# Nanobody variants against an Sm domain-containing protein

The target is an Sm domain-containing protein from Spermatophyta: MSGRKETVLDLAKFVDKGVQVKLTGGRQVTGTLKGYDQLLNLVLDEAVEFLRDADDPLKTTDQTRRLGLIMT

The starting nanobody, numbered sequentially along its chain: QVQLVESGGGLVQPGGSLRLSCAASGRGSSLSRFKVLAWFRQAPGQGLEAVATIFVPWGLLIYADSVKGRFTISRDNSKNTLYLQMNSLRAEDTAVYYCAAASRSSESYDYWGQGTLVTVSS

This is the structural model for those sequences.
């Protein structure tokens, strides 16, 4: 256990791959990762937001909204 | 000294669900201060596989292709606990599951739990 050595995953290897992002306020977005930086910016293409429940805004639904190319 | 303790493993039938917990304790153990939080698994005779990863500053979640759509990583900062919700379990998900955490300045995971066994069998 304590002797394990695993490298933290390199985000660069996930450029052009599908990822999920959980934003502040509970919004959830999926998209293709196009870029990121140390100022905490992410660029997602073909982004889709999962809309929140009409009765409980903290609960995510299967309803979606297309966002296209975004920076979060 | 940060300690991670996993729980929630057990025997489940194919198609079933389990939720794993990883409780963090000790000085400096606040999950919001880590750069990266992850679940790994190791099946019999196999190496470690990263299953689900949170890059905390970006809120970015990465899943292994083998679990996308079935597993969800999450955390509850008020309980200082990392979770793995595992749905639609398959026999190939049988493994020891480990949680791991990397500090803000680390290129490798600094802290590991002891593991919790998940067996998916009919």
């Amino acid at each position: 256990m304590s002797g394990r050595k695993e490298t933290v995953l390199d985000l660069a290897k996930f450029v052009d791959k599908g990822v999920q992002v959980k934003l502040t306020g509970g919004r959830q977005v999926t998209g293709t990762l196009k870029g990121y930086d140390q100022l905490l910016n992410l660029v997602l293409d073909e982004a889709v937001e999962f809309l929140r429940d009409a009765d409980d805004p903290l609960k995510t639904t299967d309803q979606t909204r297309r966002l296209g190319l975004i920076m979060t | 000294q940060v300690q991670l303790v996993e729980s929630g493993g057990g025997l489940v039938q194919p198609g079933g669900s389990l939720r794993l917990s990883c409780a963090a304790s000790g000085r400096g153990s606040s999950l919001s201060r880590f750069k990266v939080l992850a679940w790994f698994r190791q099946a019999p005779g196999q190496g470690l596989e990263a299953v689900a990863t949170i890059f905390v500053p970006w809120g970015l979640l990465i899943y292994a292709d083998s679990v996308k759509g079935r597993f969800t990583i999450s955390r509850d900062n008020s309980k200082n606990t990392l979770y793995l919700q595992m749905n639609s379990l398959r026999a190939e998900d049988t493994a020891v599951y480990y949680c791991a955490a990397a500090s803000r300045s680390s290129e490798s995971y600094d802290y590991w739990g002891q593991g919790t066994l998940v067996t998916v069998s009919s």

All structures and binding outcomes here come from a model, and none has been measured.

## Step 1: L61A

What happens when the binder's CDR2 residue L61 shrinks to alanine?

Prediction: The modelled interaction gets much weaker, and the starting design remains the current lead. L61 lies against target strand residue Q20 and shares a backbone hydrogen bond with it, while the variant has no reliable pose. Alanine has the same backbone groups, so the larger side chain probably helps hold this pairing together.

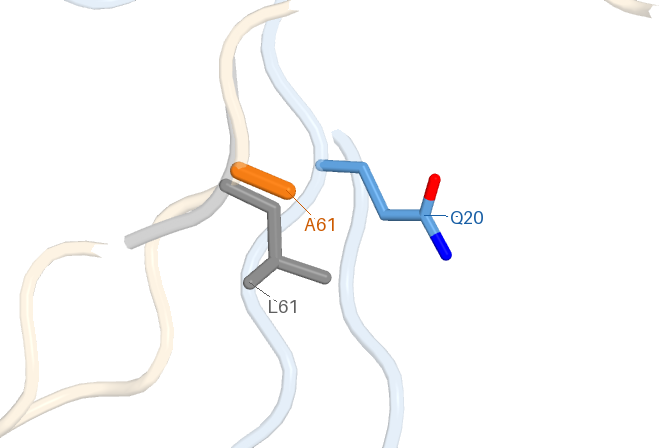
L61A beside target Q20, with the old side chain gray, the new one orange and target residues blue. Each close-up shows one of several predicted models, with close polar atoms joined by dashes; a bond that most other predictions lack is treated as absent in the text.

## Step 2: V56T and W58I

How does CDR2 fare with threonine at 56 and isoleucine at 58?

Prediction: The pair is predicted to be damaging and is dropped. V56 has no steady target contact, whereas W58 touches target L11, L40 and L42 and hydrogen-bonds to the D37 backbone. The variant cannot be placed confidently. Losing the indole ring is a plausible cause, though this step does not separate the changes.

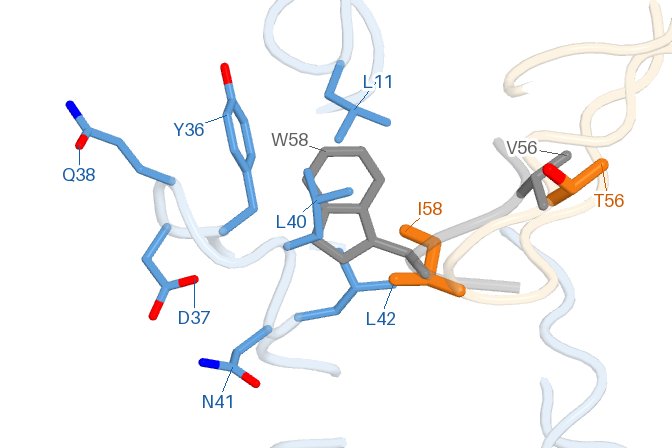
W58I and V56T with target L11, Y36, D37, L40 and L42.

## Step 3: F55Q and L61V

What follows from glutamine at 55 and valine at 61, both in CDR2?

Prediction: The combination is predicted to be tolerated, ranking about level with the current lead, which stays. F55 contacts target L9 and L11; Q55 contacts L9 and L40. V61 keeps the backbone bond and packing with target Q20 and adds K22. Among other shifts, binder W58 loses target L11 and its D37 bond but gains L23. Gains and losses may cancel.

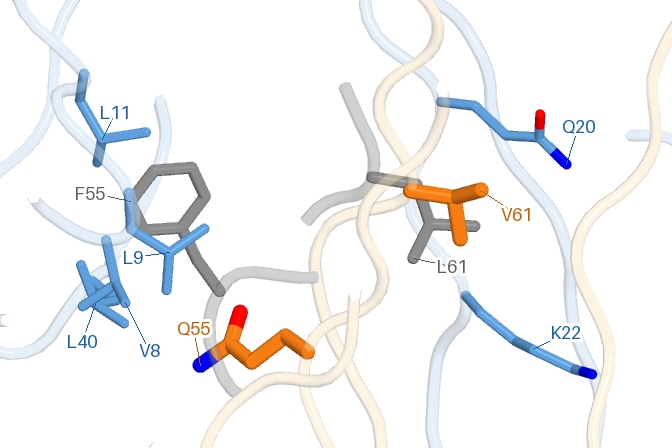
L61V and F55Q with target L9, L11, Q20, K22 and L40.

## Step 4: I62W

What does tryptophan do in place of CDR2 residue I62?

Prediction: It makes the modelled interaction far weaker, so I62 stays. Isoleucine rests against F14 in the target's helix and V19 in a strand, and no dependable pose emerges with tryptophan. Both side chains are hydrophobic, which suggests that size or shape is the difficulty.

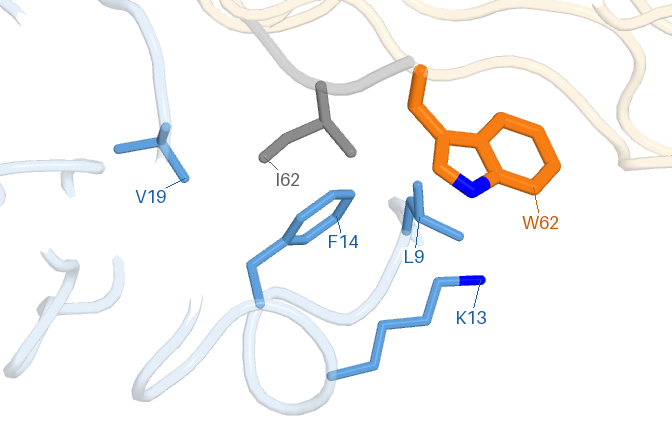
I62W with target L9, K13, F14 and V19.

## Step 5: G59N

How does the design respond when CDR2 residue G59 becomes asparagine?

Prediction: The modelled interaction gets stronger, and G59N joins the current lead. Glycine offers only a backbone-to-backbone hydrogen bond with target K22. Asparagine keeps it, packs against K22 and adds a hydrogen bond to that residue's backbone. Binder T53 also gains contact with target L9. The side-chain amide probably reinforces the pairing with the target strand.

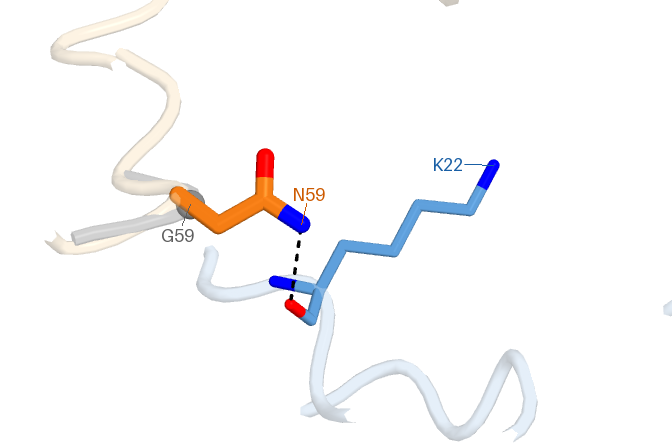
G59N beside target K22.

## Step 6: F55G and Y109T

What comes of glycine at CDR2 position 55 with threonine at CDR3 position 109?

Prediction: The pair is predicted to be severely damaging and is discarded. In the current lead, F55 covers target V8, L9 and L11, while Y109 lies along target E6, T7 and V8, backbone-bonded to E6. The variant has no trustworthy pose. Removing both rings probably costs much packing, but neither change can be blamed alone.

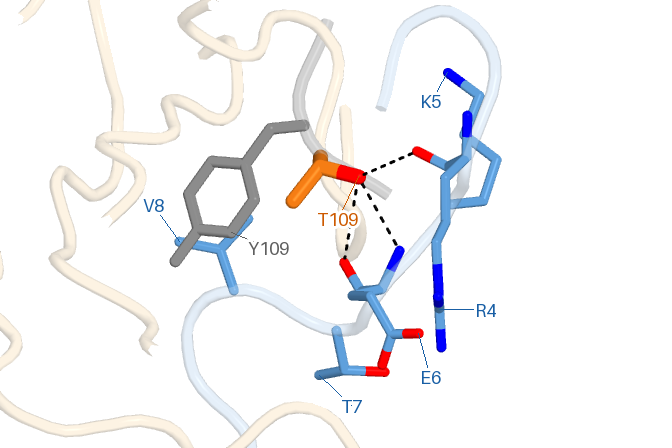
Y109T with target R4, K5, E6, T7 and V8.

## Step 7: F55I and L60W

How do isoleucine at 55 and tryptophan at 60 suit CDR2?

Prediction: The modelled interaction becomes much weaker, and neither change is kept. F55 normally meets target V8, L9 and L11, and L60 sits among target L11, V19 and L42. The model cannot settle on a placement for the variant. Tryptophan may crowd that hydrophobic cluster, isoleucine may lack the ring's reach, or both.

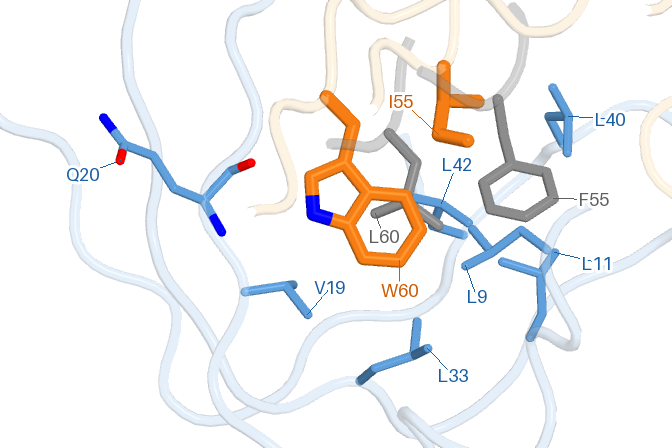
L60W and F55I with target L9, L11, V19 and L42.

## Step 8: N59T

What if CDR2 residue N59 becomes threonine, another small polar residue?

Prediction: The change is predicted to be highly damaging, so N59 stays. Asparagine's packing and hydrogen bonds with target K22 give way to an uncertain pose. Since glycine supports a pose here, losing the amide seems an incomplete explanation. Threonine branches next to the backbone and may resist a conformation that glycine and asparagine adopt readily.

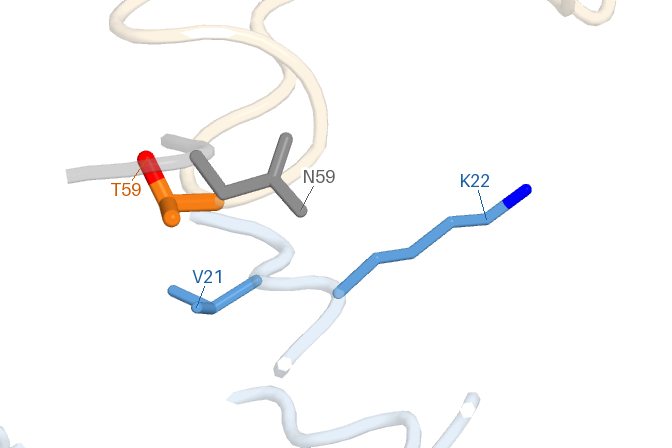
N59T with target V21 and K22.

## Step 9: N59L and L61I

Where do leucine at 59 and isoleucine at 61 leave this CDR2 segment?

Prediction: The modelled interaction gets far weaker, and the current lead stands. N59 and L61 pair through their backbones with target K22 and Q20 respectively, but the variant has no convincing pose. Leucine lacks asparagine's hydrogen-bonding amide, which could matter, although isoleucine's share is unknown.

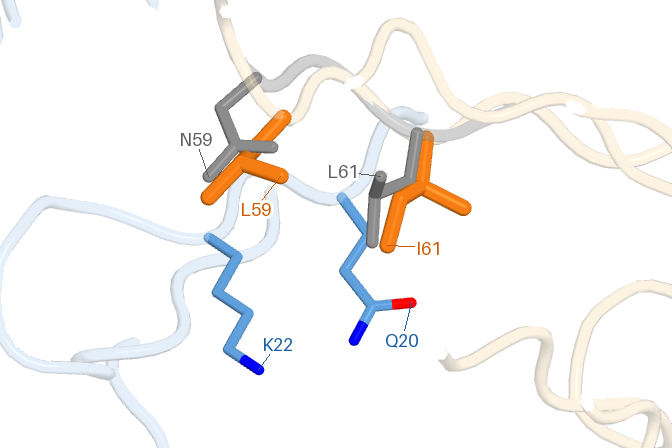
N59L and L61I with target Q20 and K22.

## Step 10: V36L

What is the effect of lengthening the binder's CDR1 residue V36 to leucine?

Prediction: A much weaker modelled interaction results, so V36 is retained. Valine touches V8 in the target's N-terminal loop; with leucine, the binder's position is uncertain. The site may have little room for a longer side chain, or valine may help shape the binder locally.

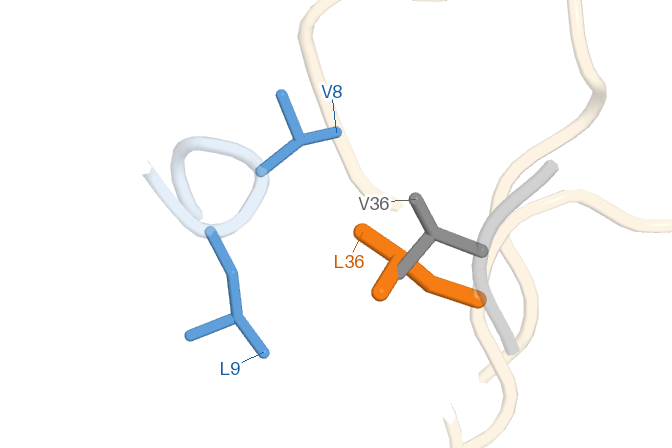
V36L with target V8 and L9.

## Step 11: F55V

How does valine alone perform at CDR2 position 55?

Prediction: It is predicted to be strongly damaging and is not carried forward. F55 spans target V8, L9 and L11, whereas V55 only grazes L9. Binder W58 also loses its hydrogen bond to target D37. Reach seems important, consistent with the longer glutamine being tolerated alongside L61V in step 3.

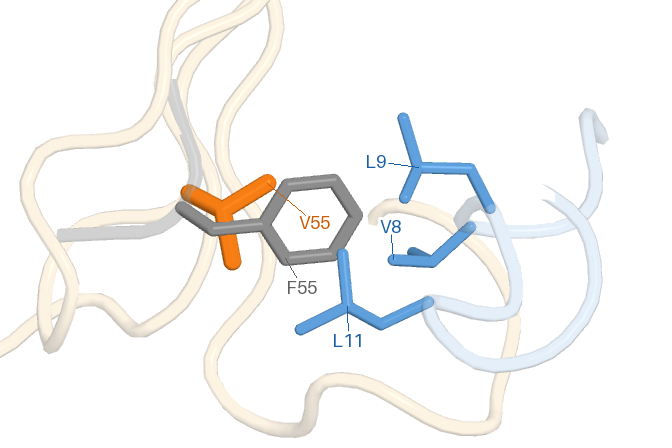
F55V with target V8, L9 and L11.

## Step 12: N59S and A102L

What results from serine at CDR2 position 59 and leucine at CDR3 position 102?

Prediction: The modelled interaction gets weaker, and both changes are dropped. S59 keeps the backbone pairing with target K22 but loses asparagine's packing and extra hydrogen bond. L102 presses on target V8, which alanine hardly reaches, while binder V36 loses its V8 contact. Leucine may merely replace an existing contact, and either change could explain the decline.

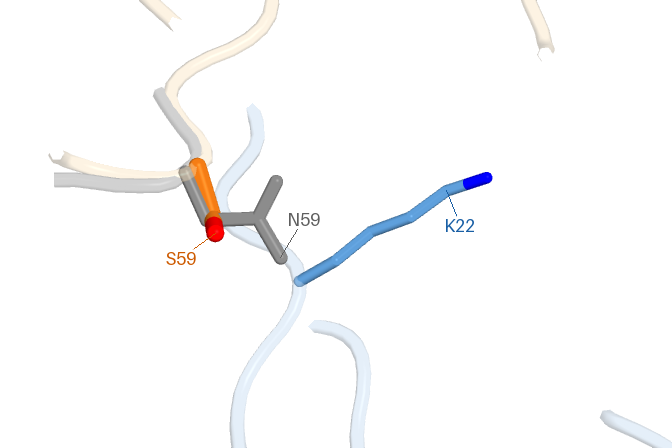
N59S beside target K22.

## Step 13: A102Y

What happens with tyrosine alone at CDR3 position 102?

Prediction: The change is predicted to be damaging, so the current lead holds. Y102 lies against target V8 and L9, where alanine only brushes V8, and binder F55 gains target F14. However, binder F40 loses target E6, T53 loses L9, and Y109 loses its backbone bond to E6. Bulk here appears to disturb how the target loop sits.

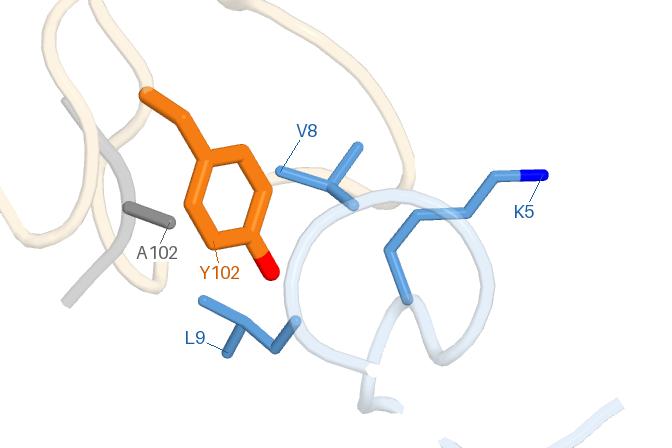
A102Y with target K5, V8 and L9.

## Step 14: W58I

How does isoleucine at CDR2 position 58 fare without an accompanying change?

Prediction: The modelled interaction is weaker, and W58 stays. Isoleucine retains target L40 and L42 but gives up L11, Y36 and the hydrogen bond to the D37 backbone. Binder L60 also loses target L11. Tryptophan probably suits this site because it combines a broad hydrophobic face with a hydrogen-bond donor.

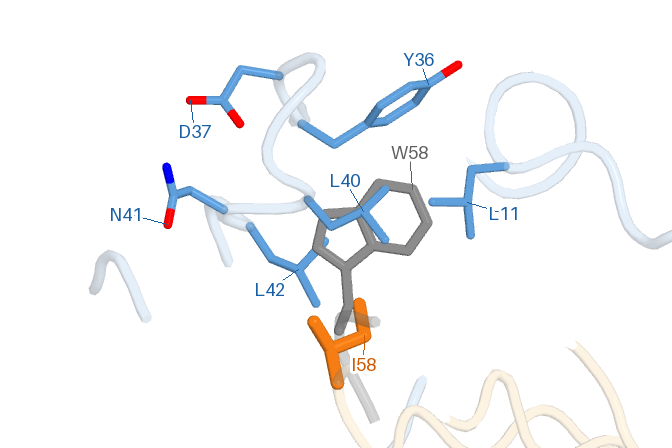
W58I with target L11, Y36, D37, L40 and L42.

## Step 15: L61F and A102G

What follows from phenylalanine at CDR2 position 61 and glycine at CDR3 position 102?

Prediction: The pair is predicted to be advantageous, and both changes enter the current lead. F61 preserves the backbone bond and packing with target Q20 and extends to K22. Position 102 trades a faint contact with target V8 for one with L9.

Elsewhere, binder K35 and V36 gain target L9, and F55 gains F14. Binder V36 loses target V8, T53 loses L9, and E107 loses its backbone bond to V8. The ring may cover the target strand better, and glycine may give the loop room, but their contributions are not separated.

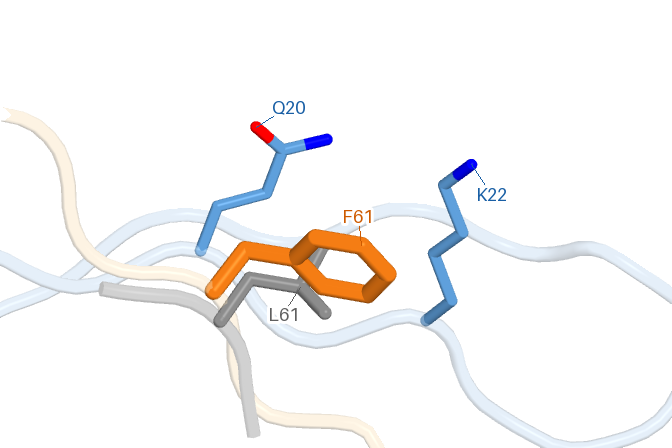
L61F with target Q20 and K22.

## Step 16: S108E

What does a negatively charged glutamate do at CDR3 position 108?

Prediction: The modelled interaction is about unchanged, and the current lead keeps S108. Serine rests on target K5, while glutamate only skims K5 through V8, with no evident salt bridge. Binder E107 and Y109 regain backbone bonds to target V8 and E6, and binder V36 moves from L9 to V8. Binder K35 and Y98 lose target L9 and M1 respectively, perhaps offsetting those gains.

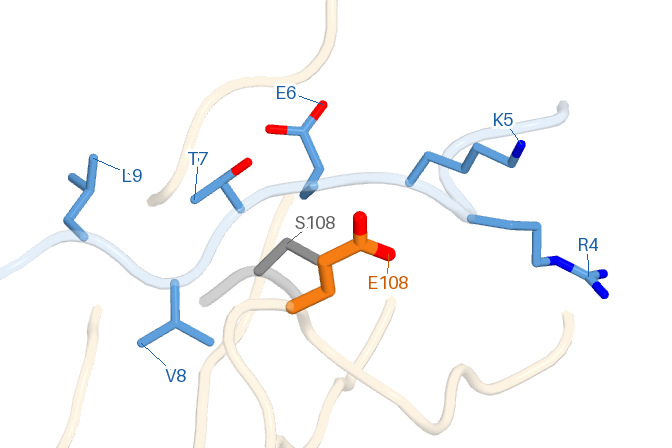
S108E with target residues R4 through L9.

## Step 17: F55Y

How does the design respond when CDR2 residue F55 becomes tyrosine?

Prediction: The modelled interaction gets stronger, and F55Y is carried into the current lead. The ring keeps target L11 and F14, and packing on L9 gives way to a hydrogen bond with its backbone. Binder K35, V36 and Y109 lose target L9, V36 regains V8, and E107 and Y109 recover their backbone bonds to the target loop. Similar shifts bring no gain in step 16, so the hydroxyl's new bond is the likelier explanation.

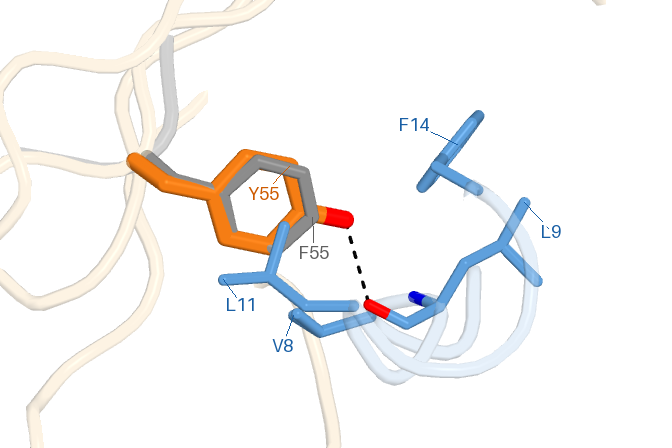
F55Y with target V8, L9, L11 and F14.

## Step 18: F61Y and E107W

What comes of tyrosine at CDR2 position 61 with tryptophan at CDR3 position 107?

Prediction: The combination is predicted to be very damaging and is not kept. Y61 makes the same contacts as F61 with target Q20 and K22. W107 leans on target T7 but lacks E107's backbone bond to V8. The pose moves: binder V36 loses target V8, L48 loses E6, and Y55 loses its bond to L9. These losses along the loop point toward E107W, though it is not tested alone.

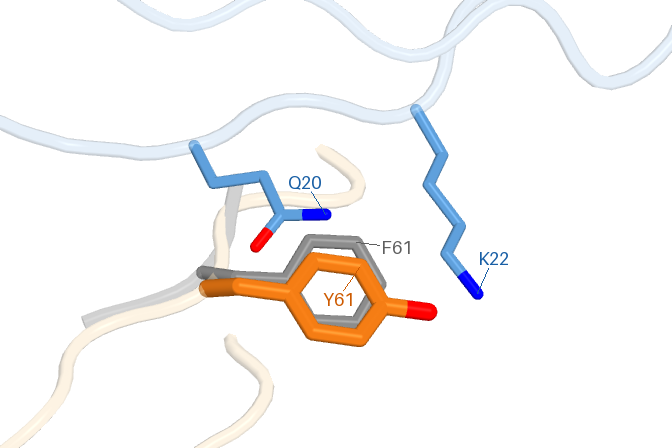
F61Y with target Q20 and K22.

## The combined design: F55Y, G59N, L61F and A102G

The design from step 17 ranks highest overall, with a confidently predicted interface and a far stronger modelled interaction than the start.

Its sequence: QVQLVESGGGLVQPGGSLRLSCAASGRGSSLSRFKVLAWFRQAPGQGLEAVATIYVPWNLFIYADSVKGRFTISRDNSKNTLYLQMNSLRAEDTAVYYCAAGSRSSESYDYWGQGTLVTVSS

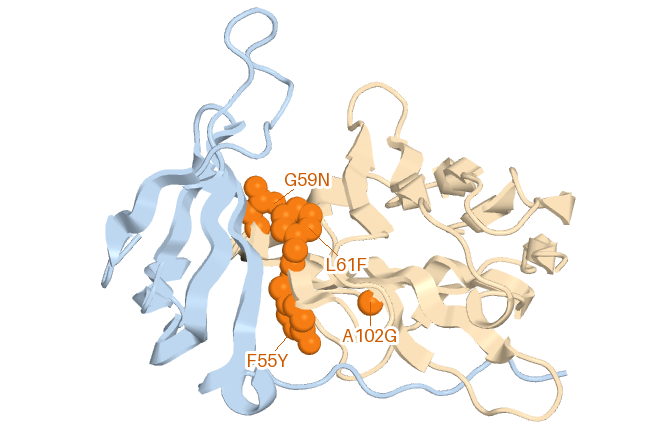
The whole final complex, with the target pale blue, the binder pale orange and side chains that differ from the start as orange spheres.

## What this target wants from a binder

The predictions favor a CDR2 that pairs its backbone with the target strand at Q20 and K22. Asparagine at binder position 59 adds a hydrogen bond there. Position 61 appears to need a hydrophobic side chain larger than alanine, with phenylalanine ranking best in combination with G102.

On the target's neighboring hydrophobic surface, the favored binder places W58 against L11, L40 and L42, L60 among L11, V19, V21 and L42, and I62 against F14 and V19. Binder Y55 covers target L11 and F14. Both Y55 and W58 combine ring packing with a hydrogen bond to the target backbone.

The target loop from R4 to V8 rests on binder V36 and framework residues F40, L48, Y98 and W112, and pairs with the backbones of CDR3 residues E107 and Y109.

The predictions disfavor alanine at binder position 61, valine at 55, isoleucine at 58, threonine at 59, and the bulkier residues tried at 36, 62 and 102. Tryptophan at 60 or 107 is suspect, though seen only in paired changes. An added contact is no guarantee of a stronger modelled interaction, especially when it displaces contacts elsewhere.